A tyrosine on a helix is the most distinctive feature of this site: a broad aromatic ring with a polar tip, set among small, greasy neighbors and a scatter of acids. The target is a DUF4351 domain-containing protein from Nocardia, and the binder is a 93-residue minibinder. No laboratory binding data enter this account: the structures and the outcomes alike are computed.

The target's sequence: MIDDLRALLSGPDGKVEFQAAMTYVMTVGDTAEADLVPVIDQLGPPAKEIFVTTAERLRAEGEARGEARGEARGEARGEARGEARGRAEALIELLTLKFAPLPTHITETVHSGTTEQVHTWTARILTATTLDEIFT
The starting binder's sequence: SRSPEYRLRLIRFALRGIDEGERRADTIPPSNLRPGAEAMLQLYRHASGGREPPVRLAPGPFASDAALVAEVKRVLRELKRHFARLLREEEAA

Co-folded model of the target and the binder:
């Protein structure tokens, strides 16, 4: 369907047809919104304006139906990831202060940890004498 | 007002889109079902030169997500027949 969008936009005065087609692709199509962005960027500013406006209307429609769960879940997921990343970075700073230099695999281990694991590892810093004692 | 080539392009887009929508209806987020169906109804208006679709999406509320899915599938099936007619008319011209 993405190739079809390009063809519709290339027609003269095809904005209203393109808007309807874009809405259908964004709602029914199997292409994620993020995967549409490179295509929209190639099509230029008129297509980008239609994309942004369409995304806003769909967000508003979900909220009006009381089905904001998808958008709220996305926001909550983003906030949770931000908090998890912040906790992981704080742990890495503490590990660096106490055990510098850190092996590269420790950074990967911390970023892969669950919220519970990161909490446990952070608590162990106070008493651990080696890195291995933290990650057991 | 659109060229025959452009109308054919739009009709073929719609027919392919309907096939995809029927296939995916059970996996589409419920908040996307009405906007998606309304978008296809709008594509019919454009492809037909402004005529109203002979089918409408029921306004709701729906008893369940499954009822909404069933209604959207019904609308897409009906629209497929009407777009197929438009396609035959354009190809015969």
């Amino acid at each position: 369907m993405i190739d079809d969008l390009r063809a519709l936009l290339s027609g003269p005065d095809g904005k209203v047809e393109f808007q309807a087609a874009m809405t259908y692709v964004m709602t029914v199509g199997d292409t994620a919104e993020a995967d549409l962005v490179p295509v929209i960027d190639q099509l230029g500013p008129p297509a980008k304006e239609i994309f942004v406006t369409t995304a806003e209307r769909l967000r508003a429609e979900g909220e009006a139906r009381g089905e904001a769960r998808g958008e709220a879940r996305g926001e909550a997921r983003g906030e949770a990831r931000g908090e998890a990343r912040g906790r992981a970075e704080a742990l890495i700073e503490l590990l660096t202060l106490k055990f510098a230099p850190l092996p590269t695999h420790i950074t990967e281990t911390v970023h892969s940890g669950t919220t519970e694991q990161v909490h446990t590892w952070t608590a162990r810093i106070l008493t651990a004498t080696t890195l291995d004692e933290i990650f057991t | 007002s659109r060229s025959p080539e452009y109308r054919l392009r739009l009709i073929r887009f719609a027919l392919r889109g309907i096939d995809e929508g029927e296939r995916r209806a059970d996996t589409i987020p419920p908040s996307n079902l009405r906007p998606g169906a309304e978008a296809m109804l709008q594509l019919y208006r454009h492809a037909s030169g402004g005529r109203e679709p002979p089918v409408r999406l029921a306004p709701g509320p729906f008893a369940s997500d499954a009822a909404l899915v069933a209604e959207v599938k019904r609308v897409l099936r009906e629209l497929k027949r009407h777009f197929a007619r438009l396609l035959r008319e354009e190809e015969a011209a």

That tyrosine is the target's Y24. The starting binder meets it with a backbone hydrogen bond from G17 and with packing from A39 and M40. Along the binder's first helix, Y6, L10 and F13 cover the target's L8, while R16 forms a salt bridge with the target's D4. At the helix's far end, R24 reaches the target's loop at G29 and D30. Each candidate below alters the running best, which at first is this starting design.

The first candidate carries Y6W and R34Y, both on binder helices. It is inferior by the score, so the starting design stays. Y6 packs on the target's L8 and E17 and its side chain hydrogen-bonds to the backbone of L8. W6 spreads over L8, G11, P12 and E17 but loses that bond, perhaps because tryptophan has no hydroxyl. Y34 makes only slight contact with R65, and the pair cannot be separated.

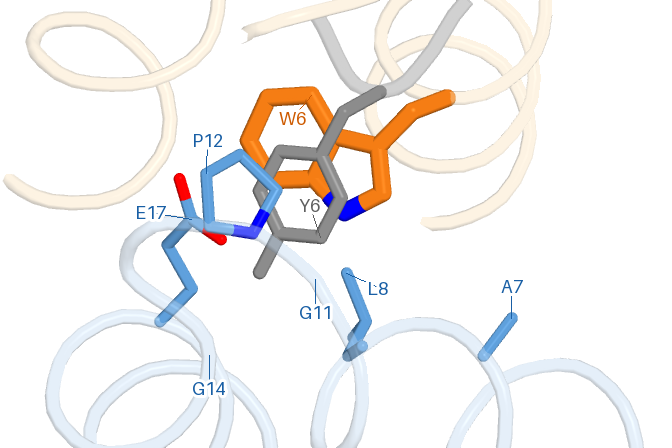
Close-up of Y6W, with the old side chain in gray, the new one in orange and target residues including L8, P12 and E17 in blue. In every panel, a dashed line is a polar contact in that particular model; the discussion ignores those that don't recur across predictions.

Next come G21F, on the first helix, and I28N, in the loop after it. This candidate is much less likely to bind, by the model, and is dropped. G21 lies lightly against the target's Y24 and V28, and I28 packs on V28. The model finds no placement it trusts for the variant, so there are no new contacts to read. A likely reason is that a bulky ring and a polar amide both suit this close, greasy corner poorly.

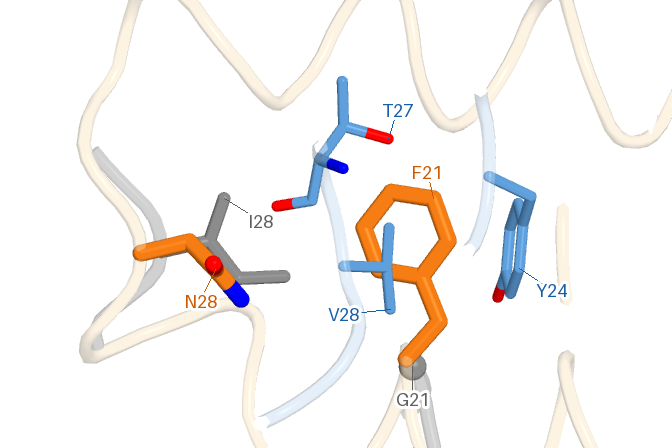
Close-up of I28N and G21F, the variant laid onto the earlier design's pose, with the target's Y24, T27 and V28.

F13I and L43M change one residue on each of the binder's first two helices. The result is far inferior by the score, and the running best is unchanged. F13 packs on the target's D4, L8, A21 and V25, while L43 covers A20 and A21. The altered complex has no reliable pose. Isoleucine is smaller than phenylalanine and has no ring, which may leave the first group poorly filled, but L43M could share the blame.

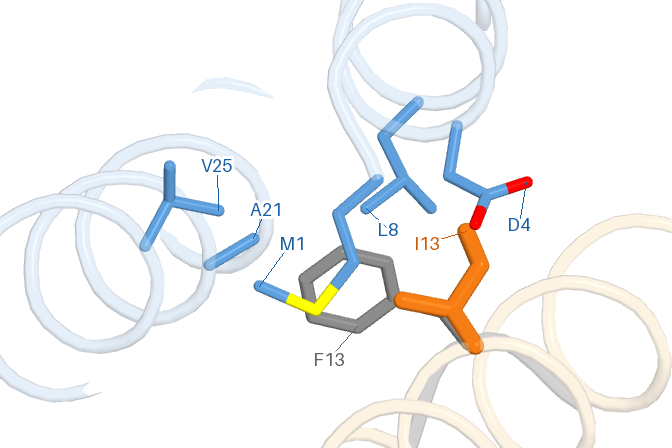
Close-up of F13I, the variant laid onto the earlier design's pose, with target residues including D4, L8, A21 and V25.

A39R is a single change in the middle of the second helix. By the model, it is far less likely to bind, and it is not kept. Alanine's small side chain rests on the target's T23 and Y24. With arginine there, the model no longer places the binder with confidence. Arginine is long and charged, and probably needs more room than this spot offers.

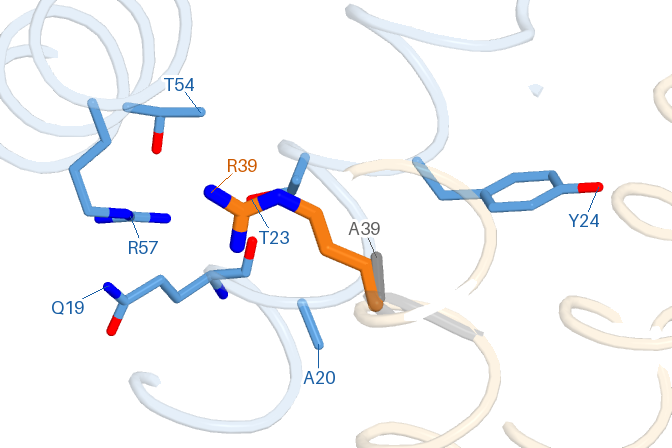
Close-up of A39R, the variant laid onto the earlier design's pose, with target residues including A20, T23 and Y24.

The next candidate combines L10F with I28G. It scores far below the running best, which stays in place. L10 packs on the target's L8 and E17, and I28 on V28. No trustworthy pose emerges to show what replaces those contacts. Glycine has no side chain to offer V28, a plausible part of the loss, though the effect of L10F is not isolated.

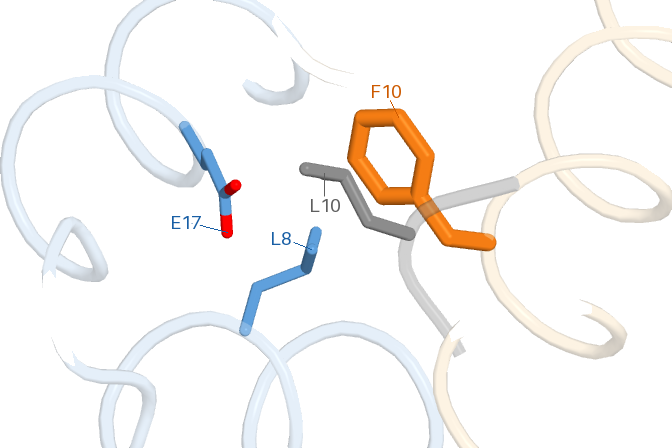
Close-up of L10F, with the target's L8 and E17.

F13L and I28L follow, two exchanges among greasy residues. The candidate is inferior by the score, by a plain margin rather than a huge one, and is set aside. F13 loses its ring here, and I28 becomes a differently branched side chain of the same size. The pose is again uncertain, so the contacts cannot explain the drop. The missing ring is a reasonable suspect, no more.

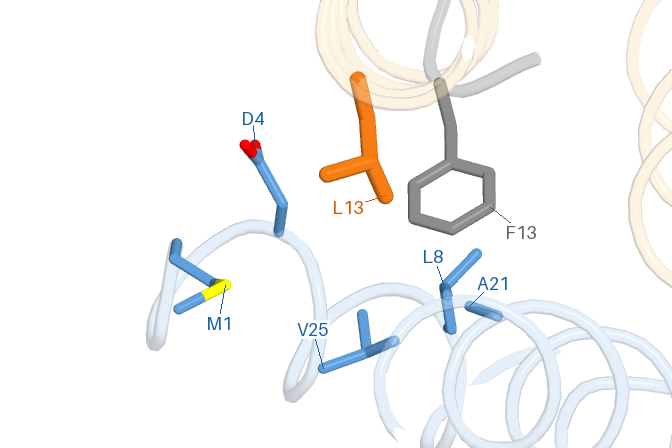
Close-up of F13L, with target residues including D4, L8, A21 and V25.

G17F and M40R both fall beside the target's Y24. Together they make a candidate that is much less likely to bind, by the model, and the running best holds. G17 gives Y24 a backbone hydrogen bond, and M40 packs on the same tyrosine. The variant has no dependable pose. Phenylalanine adds bulk where the backbone comes close, which may push the helix away; arginine also puts charge where a greasy side chain was.

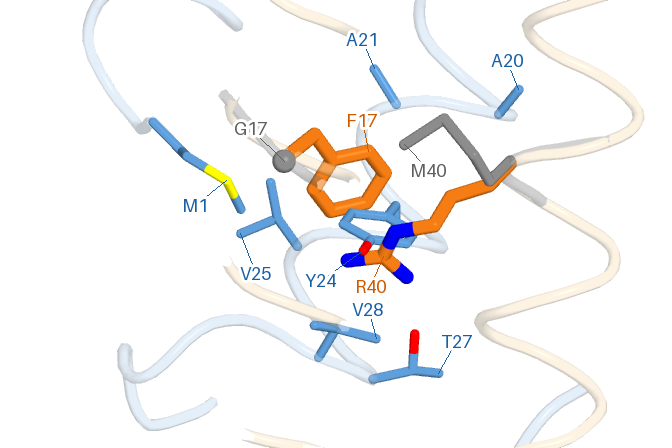
Close-up of G17F and M40R, the variant laid onto the earlier design's pose, with target residues including A21, Y24 and V28.

L10M and L43F change two leucines on neighboring helices. This candidate is level with the running best by the score, and it is not carried forward. M10 keeps its packing on the target's E17 but gives up L8. F43 reaches L8 and E17 as well as A20 and A21. One side chain covers what the other leaves, which may be why the balance hardly moves.

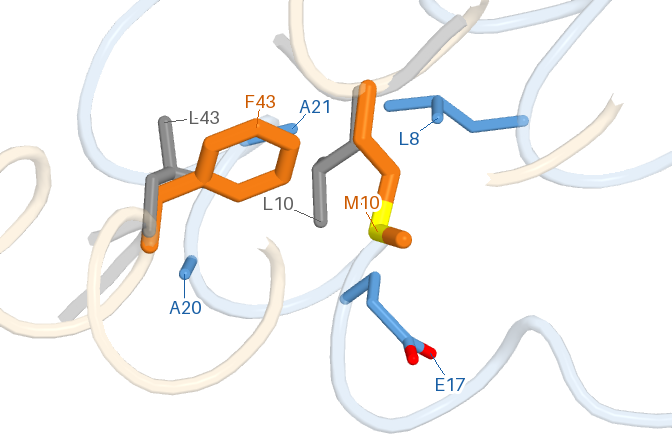
Close-up of L43F and L10M, with the target's L8, E17, A20 and A21.

R2Y, near the start of the chain, comes with H46S on the second helix. The pair is superior by the score and becomes the running best. R2 only grazes the target's P12; Y2 packs on P12 and E17 and hydrogen-bonds to E17. H46 packs on V16 and E17, whereas S46 gives up V16 and gains a hydrogen bond to E17. Both new side chains carry a hydroxyl, which suits an acid, but their shares of the gain are unknown.

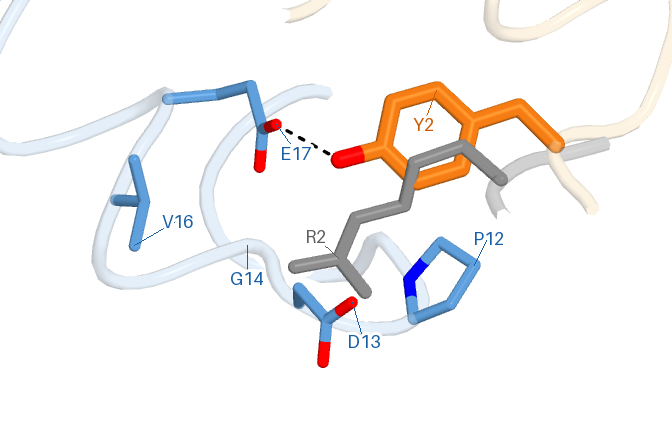
Close-up of R2Y, with target residues including P12, D13 and E17.

I28T is made alone, in the loop. It is less likely to bind, by the model, and the running best stays. I28 packs on the target's V28, while T28 touches T27 and V28 only lightly. Threonine is smaller and carries a polar hydroxyl, a weaker match for valine. E20 also loses its hydrogen bond to the backbone of D30.

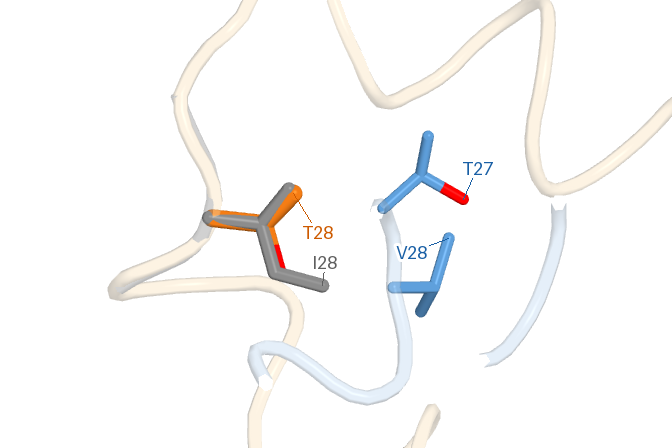
Close-up of I28T, the old binder laid onto the new pose, with the target's T27 and V28.

R9F, on the first helix, is another lone change. It is superior by the score and is carried forward. R9 packs only on the target's A7; F9 packs on D4, A7 and L8. The greasy ring probably suits A7 and L8 better than a charged chain does. The gain comes even though Y6 loses its packing on L8 and its hydrogen bond to that residue's backbone.

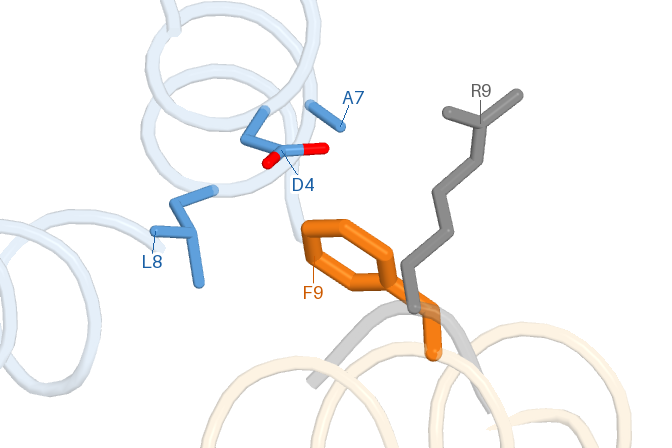
Close-up of R9F, with the target's D4, A7 and L8.

P35I alters the second helix alone. The outcome is inferior by the score, and the change is dropped. P35 packs on the target's L58, while I35 packs on T27, L58 and E61. More contact accompanies a poorer prediction, so the local contacts do not explain it. Y2 does lose its packing on D13, but that is a small clue.

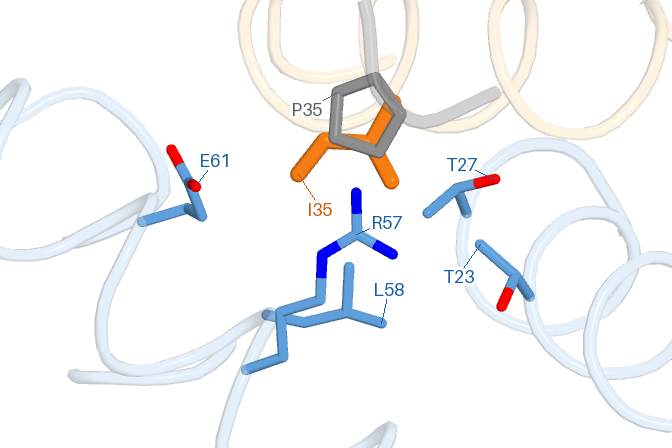
Close-up of P35I, with target residues including T27, L58 and E61.

L10P and N32H arrive together, one on each of the first two helices. The candidate is far less likely to bind, by the model, and goes no further. P10 still packs on the target's E17, and H32 still packs on T27. Away from the changes, Y2 loses D13 and all its contact with E17. Proline disrupts the hydrogen bonding inside a helix, a probable cause, though N32H is not tested apart from it.

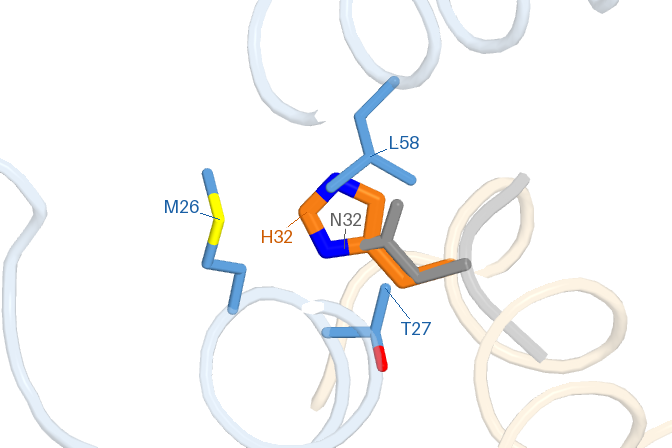
Close-up of N32H, with the target's M26, T27 and L58.

F9Y adds a hydroxyl to the ring at position 9, and L43M accompanies it. By the score this is far inferior, and the running best remains. F9 packs on the target's D4, A7 and L8; Y9 loses A7. M43 keeps A20 but loses E17, and Y6 loses its hydrogen bond to E17. The added polarity may fit poorly beside A7, but the two changes stay entangled.

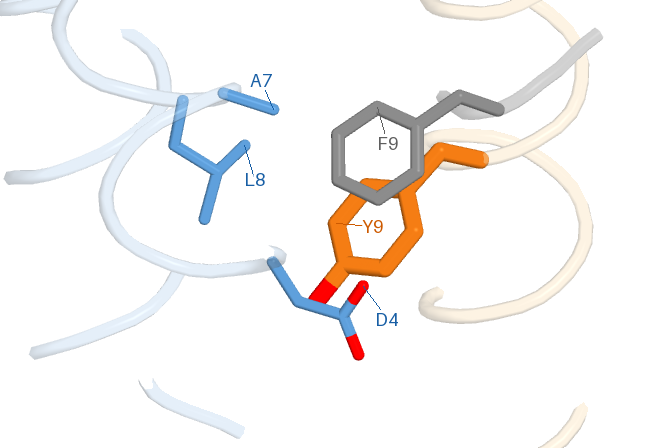
Close-up of F9Y, with the target's D4, A7 and L8.

I28V trims the loop residue, and L76F enlarges one on the third helix. This candidate is more likely to bind, by the model, and becomes the running best. V28 keeps its packing on the target's V28, and F76 now packs on Y24, which L76 barely reaches. R24 gains a salt bridge with D30, and N32 a hydrogen bond to the backbone of T27. A ring against a ring is a sensible match, but credit cannot be divided between the changes.

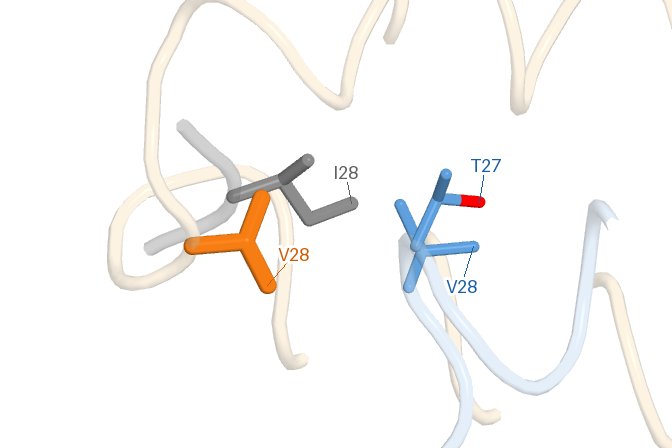
Close-up of I28V, with the target's T27 and V28.

F9V and F13H replace both phenylalanines on the first helix. The outcome is far inferior by the score, and neither change is kept. F9 packs on the target's D4, A7 and L8, and F13 on D4, L8 and A21. V9 and H13 stay near the same residues but only skim them. Valine is smaller and histidine more polar, so the greasy cover probably thins at both places.

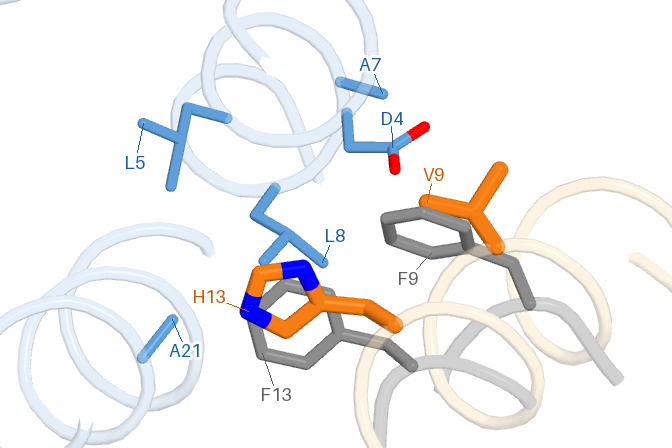
Close-up of F13H and F9V, with target residues including D4, A7, L8 and A21.

F9D and M40D put an acid on each of the first two helices. The candidate is much less likely to bind, by the model, and the running best stands. F9 packs on the target's D4, A7 and L8, and M40 on Y24. The model offers no firm pose for the variant. An acid at position 9 would sit near D4, where like charges repel, and neither aspartate replaces the lost greasy surface.

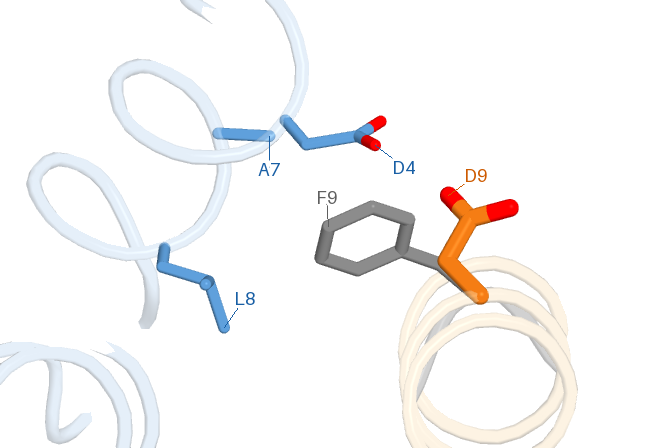
Close-up of F9D, the variant laid onto the earlier design's pose, with the target's D4, A7 and L8.

That leaves the candidate with I28V and L76F as the overall best. It differs from the starting design by R2Y, R9F, I28V, H46S and L76F, and is far superior to it by the score.

The best design's sequence: SYSPEYRLFLIRFALRGIDEGERRADTVPPSNLRPGAEAMLQLYRSASGGREPPVRLAPGPFASDAALVAEVKRVFRELKRHFARLLREEEAA

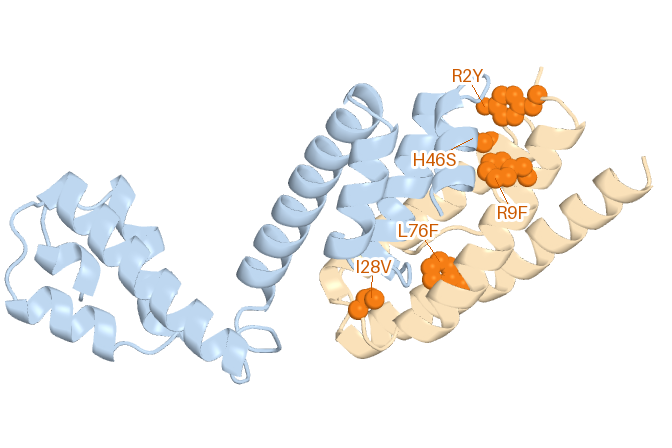
The whole final complex, target in pale blue and binder in pale orange, with the side chains that differ from the start as orange spheres.

What does this target want from a binder? The predictions favor a greasy first helix, with phenylalanine at binder positions 9 and 13 against the target's D4, A7, L8 and A21. At 9, phenylalanine beats arginine on its own; tyrosine, valine and aspartate all fare badly, but always beside a second change. At 13, isoleucine, leucine and histidine also do worse, again only in pairs.

Around Y24, the favored pattern is small residues where the chains run close, at 17, 21 and 39, with greasy M40 and F76 alongside. Only A39R is tested alone there, and it argues against bulk and charge. At 28, a compact greasy side chain looks best for meeting the target's V28: threonine alone does worse, and valine appears in a winning pair.

E17 seems to welcome hydroxyls, supplied by Y2, Y6 and S46. R16 and R24 pair with the acids D4 and D30, and D65 with the target's R65 and R69; these fit by charge but are never varied. P35 is best left alone, for reasons the contacts do not show. The predictions also advise against proline within the first helix and against an acid near D4, though both warnings rest on paired changes.